# Mutating an antibody Fv against the SATB2 CUTL domain

The target is the CUTL domain of the human DNA-binding protein SATB2.

Target sequence: KLEDLPAEQWNHATVRNALKELLKEMNQSTLAKECPLSQSMISSIVNSTYYANVSATKCQEFGRWYKKYKKIKV

Starting Fv, with heavy chain (HC) and light chain (LC) each numbered sequentially: VH: QVQLVQSGAEVKKPGASVKVSCKASGYTFTGYIMHWVRQAPGQGLEWMGYILPYDGSTKYHQNFKDRVTMTRDTSISTAYMELSRLRSDDTAVYYCARLGGGFDEPNDQAYWGQGTTVTVSS VL: DIVMSQSPSSLSASVGDRVTITCKSSQSVYHSDFKGDILAWYQQKPGKSPKLLIYWASSRESGVPDRFSGSGSGTDFTLTISSLQPEDFATYYCQQALSQITFGQGTKLEIK

A model of the two together, with the target as the first chain:
């Protein structure tokens, strides 16, 4: 499961995958208020209009947030 | 460390196809966008498109959309770019690259393959 | 596509000179969320692949000498080499990634 990934396996692709899963439950503006990515970043990553990789630092920050988020939200 | 190693030079006739490979090592191949960029002799750099190896999704520049196919084989950490219906102005050095410096925080490094020369001549 | 126009197309200079290369984009490359310009500069030596020098218009990539600096914003950008060295003979490209990636046409720097 995504929430079980070690820090080094959080990368552009796994962040994108996690965002796509979260967006099945909520809209982008709501997600931007809860996660460490702006609404513009969320949109560009999931819609493939982000032409670079999300940095390793940001991916690890997102992964830490995602793990906590999944533990709190049943 | 990170290496992108490309297949060797190709000589092709007009109308043929070429498939260039790019083998990645030193990082999780599926996790990062792989770009393809070409450079004709004496000319500048031209972005062709990218592939995300995780799911094989692609974005192609409109100039190549009808002739380019980007694929990958995740079992051997290798990306491919195939260009069909070659013409003489497709003569160029073709690069695979993992680019840094996007919207987010800066990346330490950009990584480029060594380039593959494709010559299209009659 | 965002068109990137560099000037000059080529120039010759001596070791120790201050060199300035400009890049203009057809529309802003500023990203409001990042509050920065998504503009990079690359160096390419003959027979070699490009090497990233500057990203976000003015941030120097790791391992790039201090003599390289970038400046500018919006649509107008400058790469400066403060004291030209023999190894700086190369072609320089600007690149934007706010949208589908485009490069400037290049500036060939020849050292006498």
């Amino acid at each position: 499961k995504l929430e079980d990934l070690p820090a080094e396996q959080w990368n552009h692709a796994t962040v994108r995958n996690a965002l796509k899963e979260l967006l099945k439950e909520m809209n982008q503006s709501t997600l931007a208020k809860e996660c460490p990515l702006s609404q513009s970043m969320i949109s560009s990553i999931v819609n493939s209009t982000y032409y670079a990789n999300v940095s390793a630092t940001k991916c690890q920050e997102f992964g830490r947030w995602y793990k906590k988020y999944k533990k709190i939200k049943v | 460390q990170v290496q992108l190693v490309q297949s060797g030079a190709e000589v092709k006739k007009p109308g043929a196809s070429v498939k260039v490979s790019c083998k990645a090592s030193g990082y999780t191949f599926t996790g990062y966008i792989m770009h393809w960029v070409r450079q004709a002799p004496g000319q500048g750099l031209e972005w062709m498109g990218y592939i995300l190896p995780y799911d094989g999704s692609t974005k192609y520049h409109q100039n190549f959309k009808d002739r380019v196919t980007m694929t990958r084989d995740t079992s051997i950490s290798t990306a491919y770019m195939e260009l069909s219906r070659l013409r003489s102005d497709d003569t160029a050095v073709y690069y695979c690259a993992r680019l840094g410096g996007g919207f987010d925080e800066p990346n330490d490094q950009a990584y480029w393959g060594q380039g593959t020369t494709v010559t299209v001549s009659s | 596509d965002i068109v990137m126009s560099q000037s000059p197309s080529s120039l010759s200079a001596s070791v120790g000179d201050r060199v300035t290369i400009t890049c203009k984009s057809s529309q802003s490359v500023y990203h409001s969320d990042f509050k920065g310009d998504i503009l990079a500069w690359y160096q390419q030596k003959p027979g070699k692949s490009p090497k990233l020098l500057i990203y976000w218009a003015s941030s120097r990539e790791s391992g790039v000498p201090d003599r390289f600096s970038g400046s500018g914003s919006g649509t107008d950008f400058t790469l400066t080499i403060s004291s030209l060295q023999p190894e700086d003979f190369a072609t320089y490209y600007c690149q934007q990634a706010l949208s589908q990636i485009t490069f400037g046409q290049g500036t060939k720097l020849e050292i006498k």

Every structure and outcome described here is a computed prediction, not a measurement.

## Round 1: HC Pro106

The first mutation puts alanine in place of HC Pro106, a CDR-H3 residue with no stable target contact. The change leaves predicted affinity essentially unaltered. Alanine only grazes target Ser55 and Thr57, suggesting a peripheral position. The starting design remains the running best.

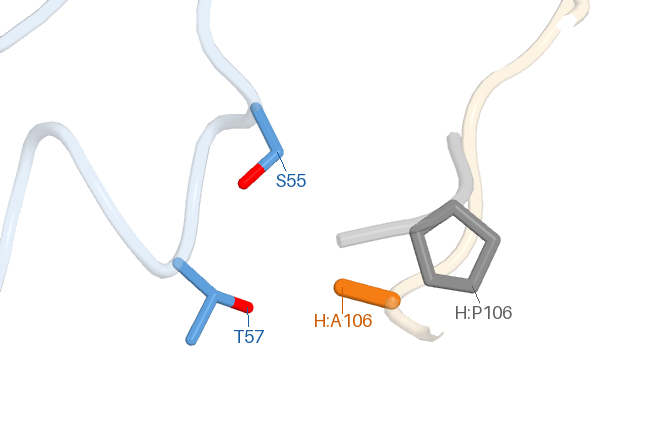
Alanine (orange) in place of HC Pro106 (gray), with target Ser55 and Thr57 (blue) and the old binder overlaid on the new pose. Throughout, dashed lines are the polar contacts of just the one model drawn; the text goes by what most predictions agree on, which may be fewer bonds.

## Round 2: HC Glu105

Histidine goes in place of HC Glu105, which rests against target Ser55 and Thr57. Relative to the running best, this is likely neutral for binding, and it is not kept. Histidine retains only the Thr57 contact, and extra packing elsewhere brings no evident gain.

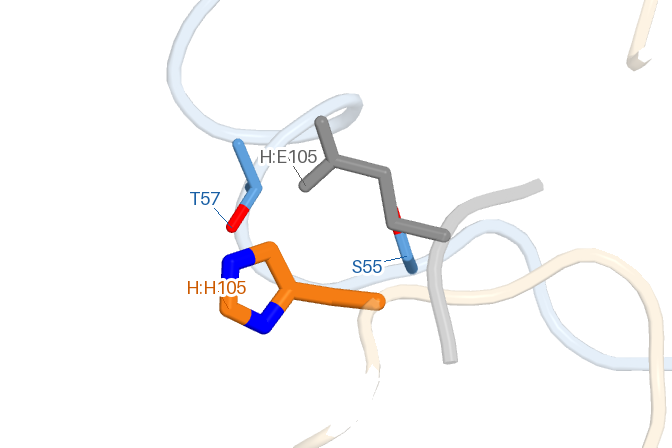
Histidine in place of HC Glu105, overlaid, with target Ser55 and Thr57.

## Round 3: HC Gly31 and LC Asp33

Tryptophan goes in place of HC Gly31 (CDR-H1), whose backbone hydrogen-bonds to that of target His12 and Ala13, and glutamine in place of LC Asp33 (CDR-L1), which bonds to target Ser38 and Ser40. With the running best as the baseline, the pair sharply lowers predicted affinity. No reliable pose emerges. Tryptophan may crowd the close approach to the target helix, though either mutation could be responsible.

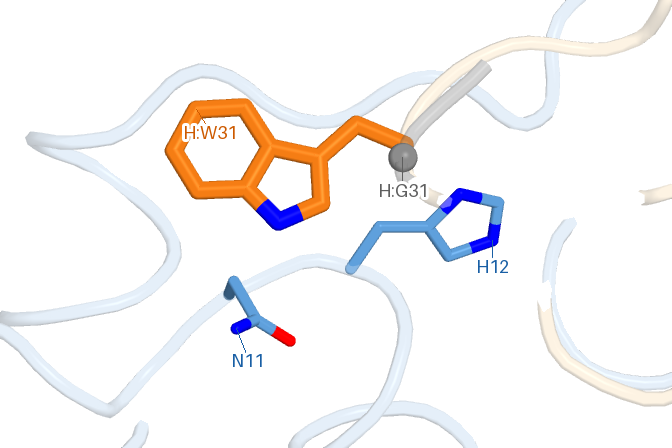
Tryptophan in place of HC Gly31, overlaid, with target Asn11 and His12.

## Round 4: HC Ile33 and LC His31

Alanine goes in place of HC Ile33 (CDR-H1), which contacts target His12 and makes a backbone hydrogen bond to Asn53. Glutamine goes in place of LC His31 (CDR-L1), which brushes target Ser40. The variant's predicted affinity is far lower than that of the running best. Its placement is uncertain, but alanine may leave a gap beside His12.

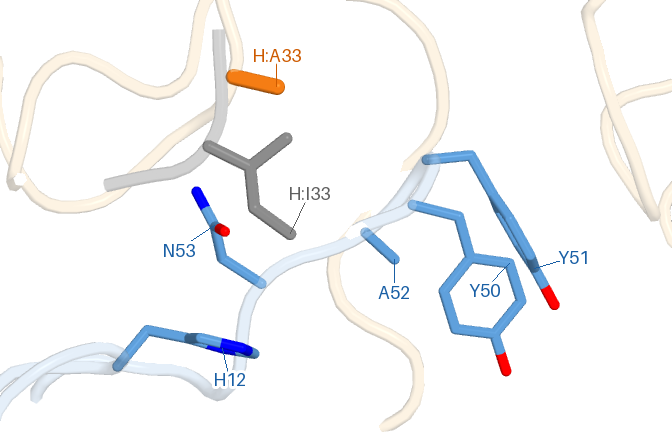
Alanine in place of HC Ile33, with target His12 and Tyr50 through Asn53.

## Round 5: HC Leu52

Threonine goes in place of HC Leu52 (CDR-H2), which lies against target His12 and Ala13. Once it is introduced, the modelled interaction weakens greatly, and no dependable pose remains. A shorter, polar side chain probably covers this helical surface less well.

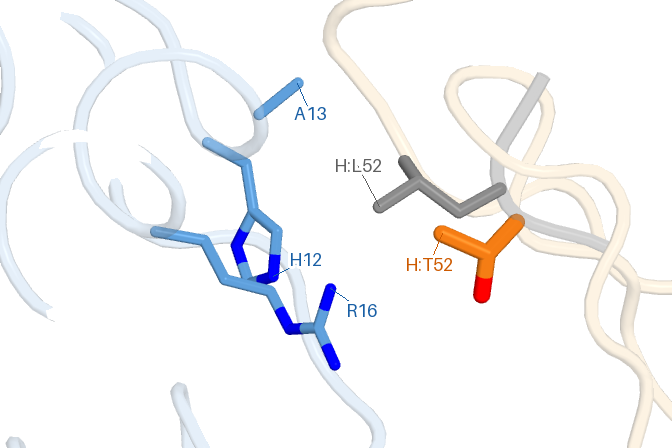
Threonine in place of HC Leu52, with target His12, Ala13 and Arg16.

## Round 6: HC Tyr50 and LC Gln100

Alanine goes in place of HC Tyr50 (CDR-H2) and valine in place of LC Gln100 (CDR-L3). Both original residues touch target Tyr51, and HC Tyr50 also hydrogen-bonds to the target Ser48 backbone. The change decreases predicted affinity. Valine still meets Tyr51, whereas alanine loses both contacts, making the missing aromatic side chain a plausible but unproven cause.

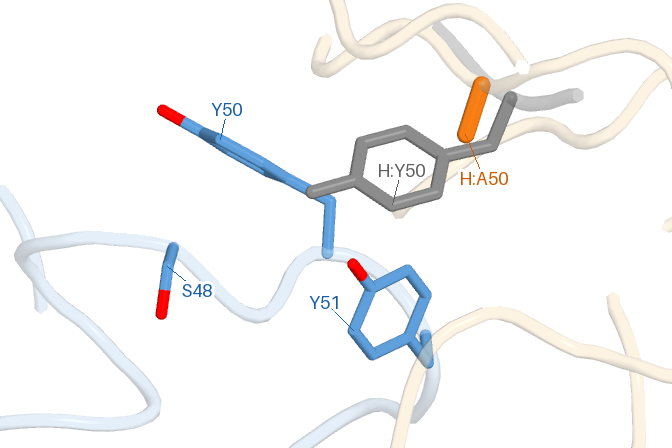
Alanine in place of HC Tyr50, with target Ser48, Tyr50 and Tyr51.

## Round 7: HC Tyr32 and Ile33

Glycine goes in place of HC Tyr32, which covers target Asn11 and Asn53, and serine in place of HC Ile33, beside target His12 and Asn53. The pair is likely very detrimental to binding. The pose is unresolved, but shrinking two neighbors presumably strips much of the packing surface from CDR-H1.

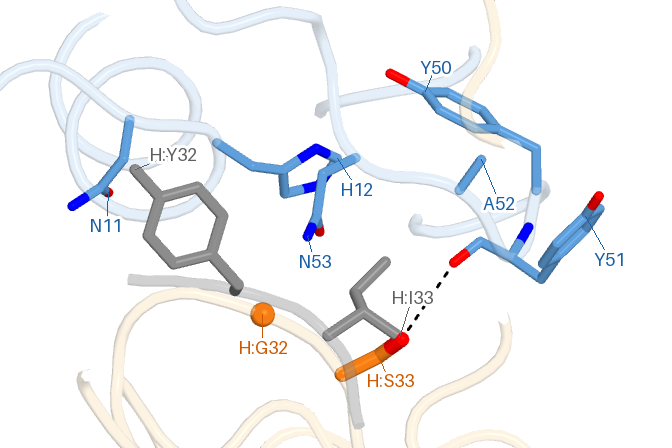
Glycine and serine in place of HC Tyr32 and Ile33, with target Asn11, His12 and Tyr50 through Asn53.

## Round 8: HC Gly31 and Ile33

Arginine goes in place of HC Gly31, the backbone partner of target His12 and Ala13, and threonine in place of HC Ile33, which also meets His12. Against the running best, they steeply lower predicted affinity. Without a trustworthy pose, added bulk at 31 and lost hydrophobic surface at 33 both remain possible explanations.

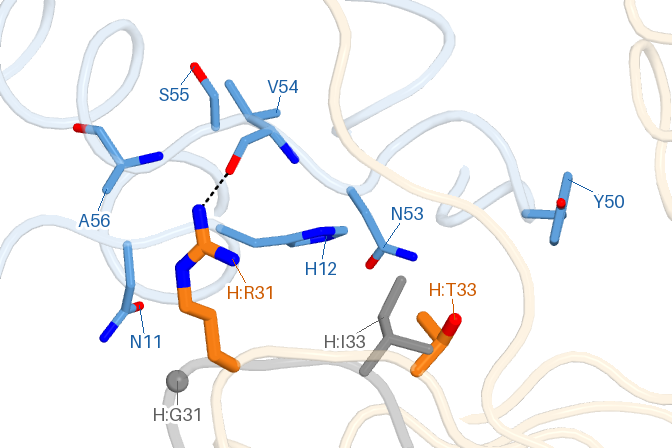
Arginine and threonine in place of HC Gly31 and Ile33, with target residues including Asn11, His12 and Asn53.

## Round 9: HC Leu52 and LC Ser99

Methionine goes in place of HC Leu52, over target His12 and Ala13, and isoleucine in place of LC Ser99 (CDR-L3), which skims target Tyr51. The variant's computed affinity is much lower, and its position on the target is unclear. Alongside round 5, this hints that leucine's shape matters, although the LC mutation may contribute.

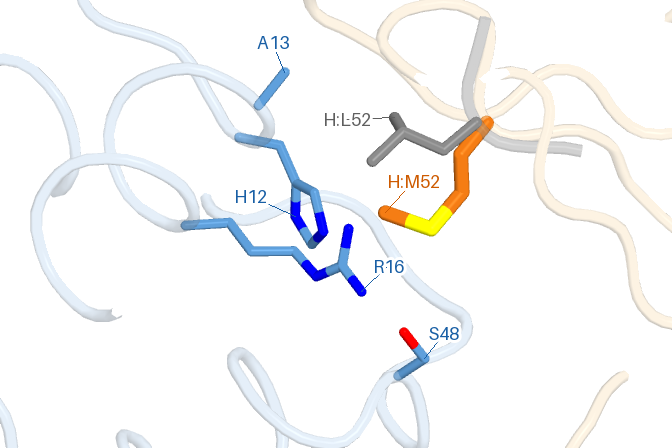
Methionine in place of HC Leu52, with target His12, Ala13, Arg16 and Ser48.

## Round 10: HC Ile33

Leucine goes in place of HC Ile33, the neighbor of target His12 and Asn53. Once it is introduced, the predicted interaction strengthens, and this variant becomes the running best. Leucine keeps the old contacts and adds packing against target Ala52 and Asn53. HC Leu99 gains a backbone hydrogen bond to Asn53, while HC His35 loses its bond to target Tyr51. Moving the branch one carbon outward probably fits the same hydrophobic volume more snugly.

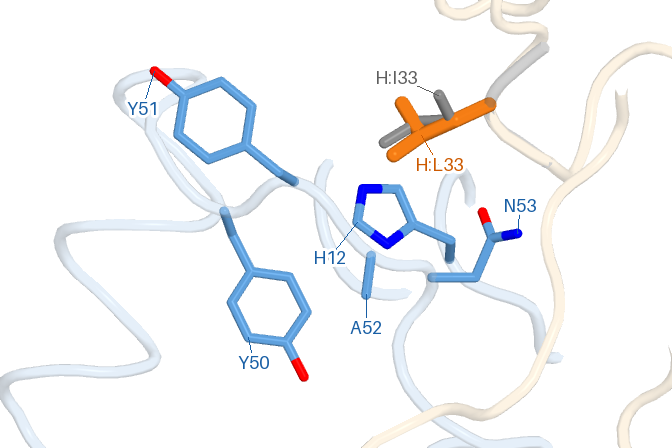
Leucine in place of HC Ile33, with target His12 and Tyr50 through Asn53.

## Round 11: HC Ser57 and LC Gln100

Aspartate goes in place of HC Ser57 (CDR-H2), which just reaches target Arg16 and Ser48, and proline in place of LC Gln100, against target Tyr51. The change leaves predicted affinity about the same and is not kept. Aspartate forms a salt bridge with Arg16 and a hydrogen bond to Ser48, and proline still touches Tyr51. Lost packing between HC Leu33 and target Asn53 may offset the gains.

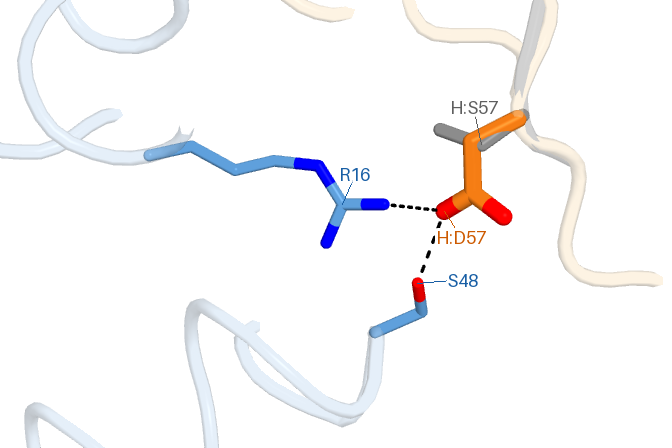
Aspartate in place of HC Ser57, with target Arg16 and Ser48.

## Round 12: HC Asp55 and Phe103

Tryptophan goes in place of HC Asp55 (CDR-H2), which forms a salt bridge with target Arg16, and valine in place of HC Phe103 (CDR-H3), which leans on target Tyr50. Relative to the running best, this is likely highly detrimental to binding. No clear pose results. Trading a complementary charge for a bulky ring could be costly, as could shrinking the phenylalanine.

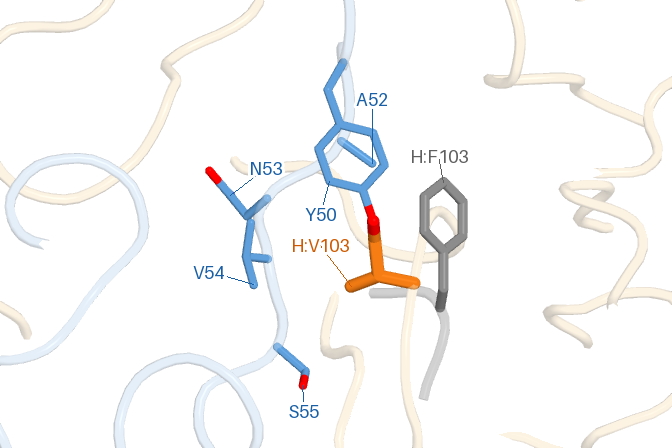
Valine in place of HC Phe103, with target Tyr50 and Ala52 through Ser55.

## Round 13: LC Gln100

Phenylalanine goes in place of LC Gln100, which sits against target Tyr51. With the running best as the baseline, it greatly lowers predicted affinity. The ring still meets Tyr51 and hydrogen bonds form elsewhere, but HC Gly31 loses its bond to target His12, and HC Leu33 leaves target Ala52. The larger side chain may nudge the target out of register with CDR-H1.

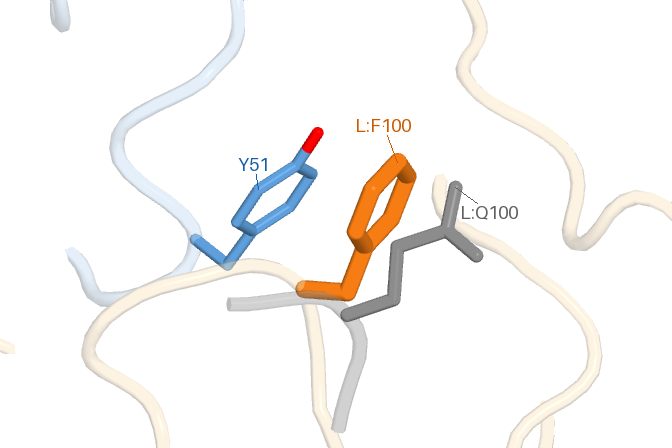
Phenylalanine in place of LC Gln100, with target Tyr51.

## Round 14: HC Ser57 and LC Phe34

Aspartate again goes in place of HC Ser57, near target Arg16 and Ser48, now with glutamate in place of LC Phe34 (CDR-L1), which rests on target Met41 and Tyr50. The variant's predicted affinity is far higher, and both mutations join the running best.

Aspartate repeats its salt bridge and hydrogen bond. Glutamate keeps the Met41 contact and hydrogen-bonds to both the side chain and backbone of target Ser55, which a phenyl ring cannot do. LC His31 now lies against target Tyr50. Comparison with round 11 suggests that glutamate matters, but neither mutation is tested alone.

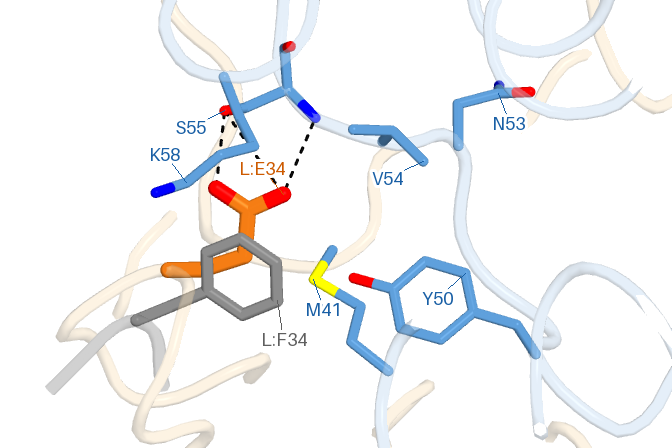
Glutamate in place of LC Phe34, overlaid, with target residues including Met41, Tyr50 and Ser55.

## Round 15: LC His31

Arginine goes in place of LC His31, which contacts target Met41 and Tyr50. Once it is introduced, the modelled interaction weakens. Arginine touches and hydrogen-bonds to Tyr50 but gives up Met41, and LC Glu34 loses packing against target Met41 and Ser55. The long, charged side chain may disturb its neighbor's fit.

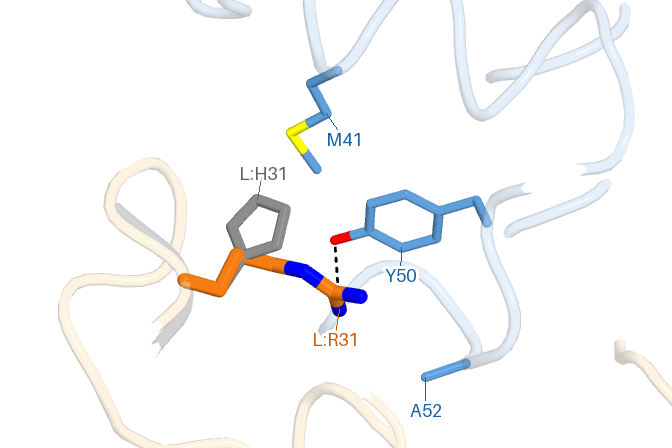
Arginine in place of LC His31, with target Met41, Tyr50 and Ala52.

## Round 16: HC Tyr50 and Phe103

Isoleucine goes in place of HC Tyr50, the partner of target Ser48 and Tyr51, and histidine in place of HC Phe103, now against target Asn53. The change decreases predicted affinity. Isoleucine reaches Tyr51 but cannot hydrogen-bond to Ser48, and histidine merely brushes target Ser55 and Thr57. As in round 6, the tyrosine's hydroxyl may be missed, though the second mutation clouds the comparison.

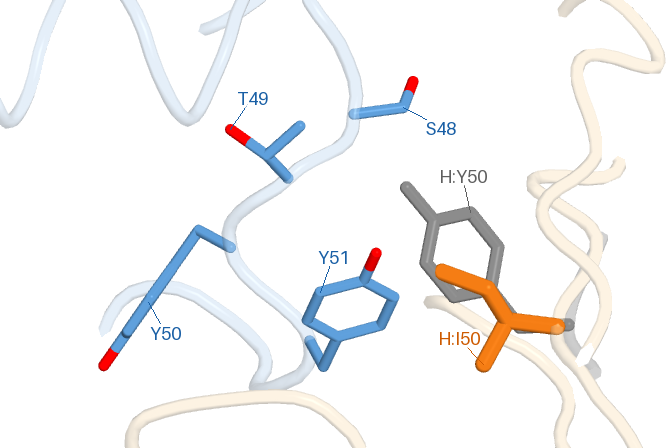
Isoleucine in place of HC Tyr50, with target Ser48 through Tyr51.

## Round 17: LC His31 and Ile101

Isoleucine goes in place of LC His31, against target Met41 and Tyr50, and valine in place of LC Ile101 (CDR-L3), which grazes target Tyr51. The pair is likely strongly detrimental to binding. Valine contacts Tyr51, but isoleucine only skims target Ser40. The binder shifts, and HC Leu33 and Leu52 both lose target His12, suggesting that these LC positions help orient the whole Fv.

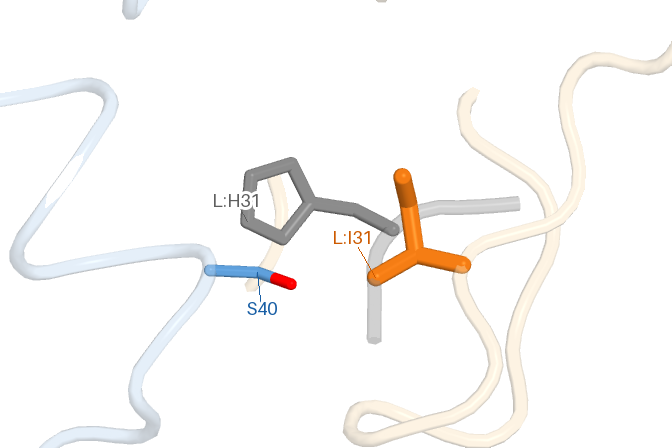
Isoleucine in place of LC His31, overlaid, with target Ser40.

## Round 18: HC Glu105 and LC Gln100

Serine goes in place of HC Glu105, now touching target Ala56, and proline in place of LC Gln100, beside target Tyr51. Together they raise predicted affinity, and both enter the running best. Serine makes no lasting contact and proline keeps the one with Tyr51, so the contacts do not explain the gain. Proline might stiffen CDR-L3, but it also belongs to the neutral pair of round 11.

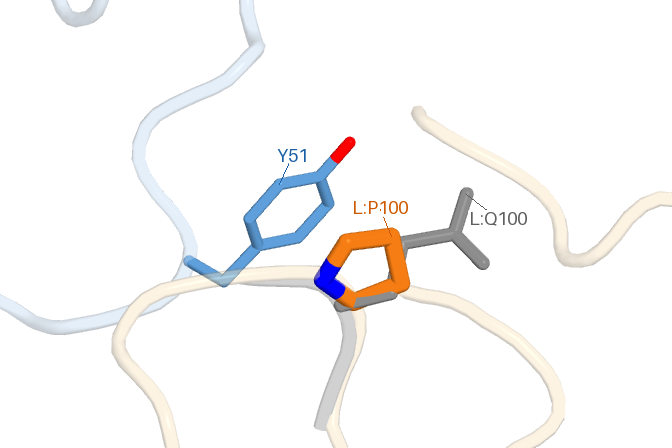
Proline in place of LC Gln100, with target Tyr51.

## Round 19: HC Leu33 and LC Ser99

Lysine goes in place of HC Leu33, nestled among target His12, Tyr51, Ala52 and Asn53, and valine in place of LC Ser99, at the edge of Tyr51. The variant's computed affinity is far lower than that of the running best. Valine stays marginal, while lysine hydrogen-bonds to His12 and the backbone of target Tyr50 and Ala52. HC Gly31 loses its bond to His12. Burying a charge may cost more than the new bonds repay.

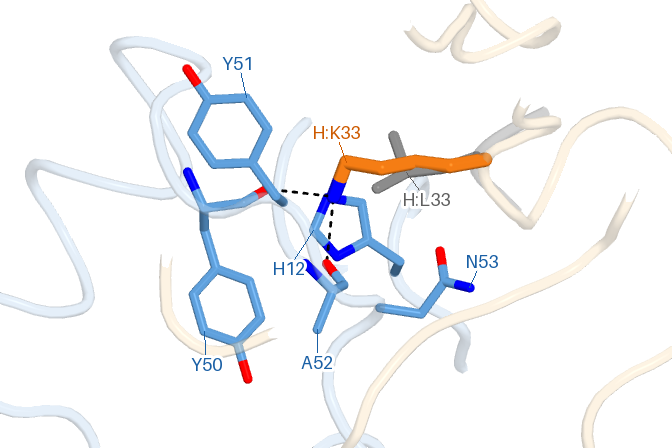
Lysine in place of HC Leu33, with target His12 and Tyr50 through Asn53.

## What the predictions favor

The overall best is the round 18 design, predicted to bind far better than the start. It carries HC Leu33, Asp57 and Ser105 with LC Glu34 and Pro100.

Final sequence: VH: QVQLVQSGAEVKKPGASVKVSCKASGYTFTGYLMHWVRQAPGQGLEWMGYILPYDGDTKYHQNFKDRVTMTRDTSISTAYMELSRLRSDDTAVYYCARLGGGFDSPNDQAYWGQGTTVTVSS VL: DIVMSQSPSSLSASVGDRVTITCKSSQSVYHSDEKGDILAWYQQKPGKSPKLLIYWASSRESGVPDRFSGSGSGTDFTLTISSLQPEDFATYYCQQALSPITFGQGTKLEIK

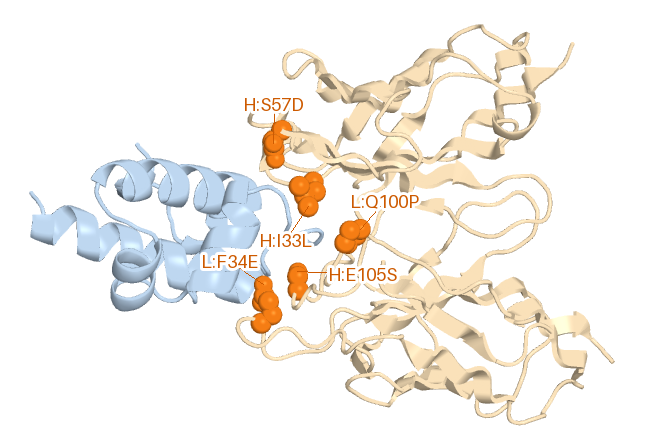
The final complex, with the target pale blue, the binder pale orange and side chains that differ from the start as orange spheres.

Around target His12, Ala13 and Asn53, the predictions favor a close fit: glycine at HC 31, tyrosine at HC 32, and leucines at HC 33 and 52. The two leucines have the clearest support, from single mutations. Farther along the target helix, HC Tyr54 hydrogen-bonds to Asn17, and aspartates at HC 55 and 57 complement Arg16.

Target Tyr51 is surrounded by HC Leu33, His35, Trp47, Tyr50 and Lys59 and by LC Pro100. Here the favored design keeps both ring and hydroxyl at HC 50 and a compact residue at LC 100. Near target Met41, Tyr50 and Ser55, it uses side chains that combine packing with polarity, LC His31 and Glu34. HC 105 and 106 appear tolerant of change.

The predictions argue against a bulky ring at LC 100, arginine at LC 31 and threonine at HC 52. Less directly, paired mutations argue against large residues at HC 31, small or charged ones at HC 33, and removing the acid at HC 55. Extra hydrogen bonds are not expected to help when they come at the expense of the fit around target His12.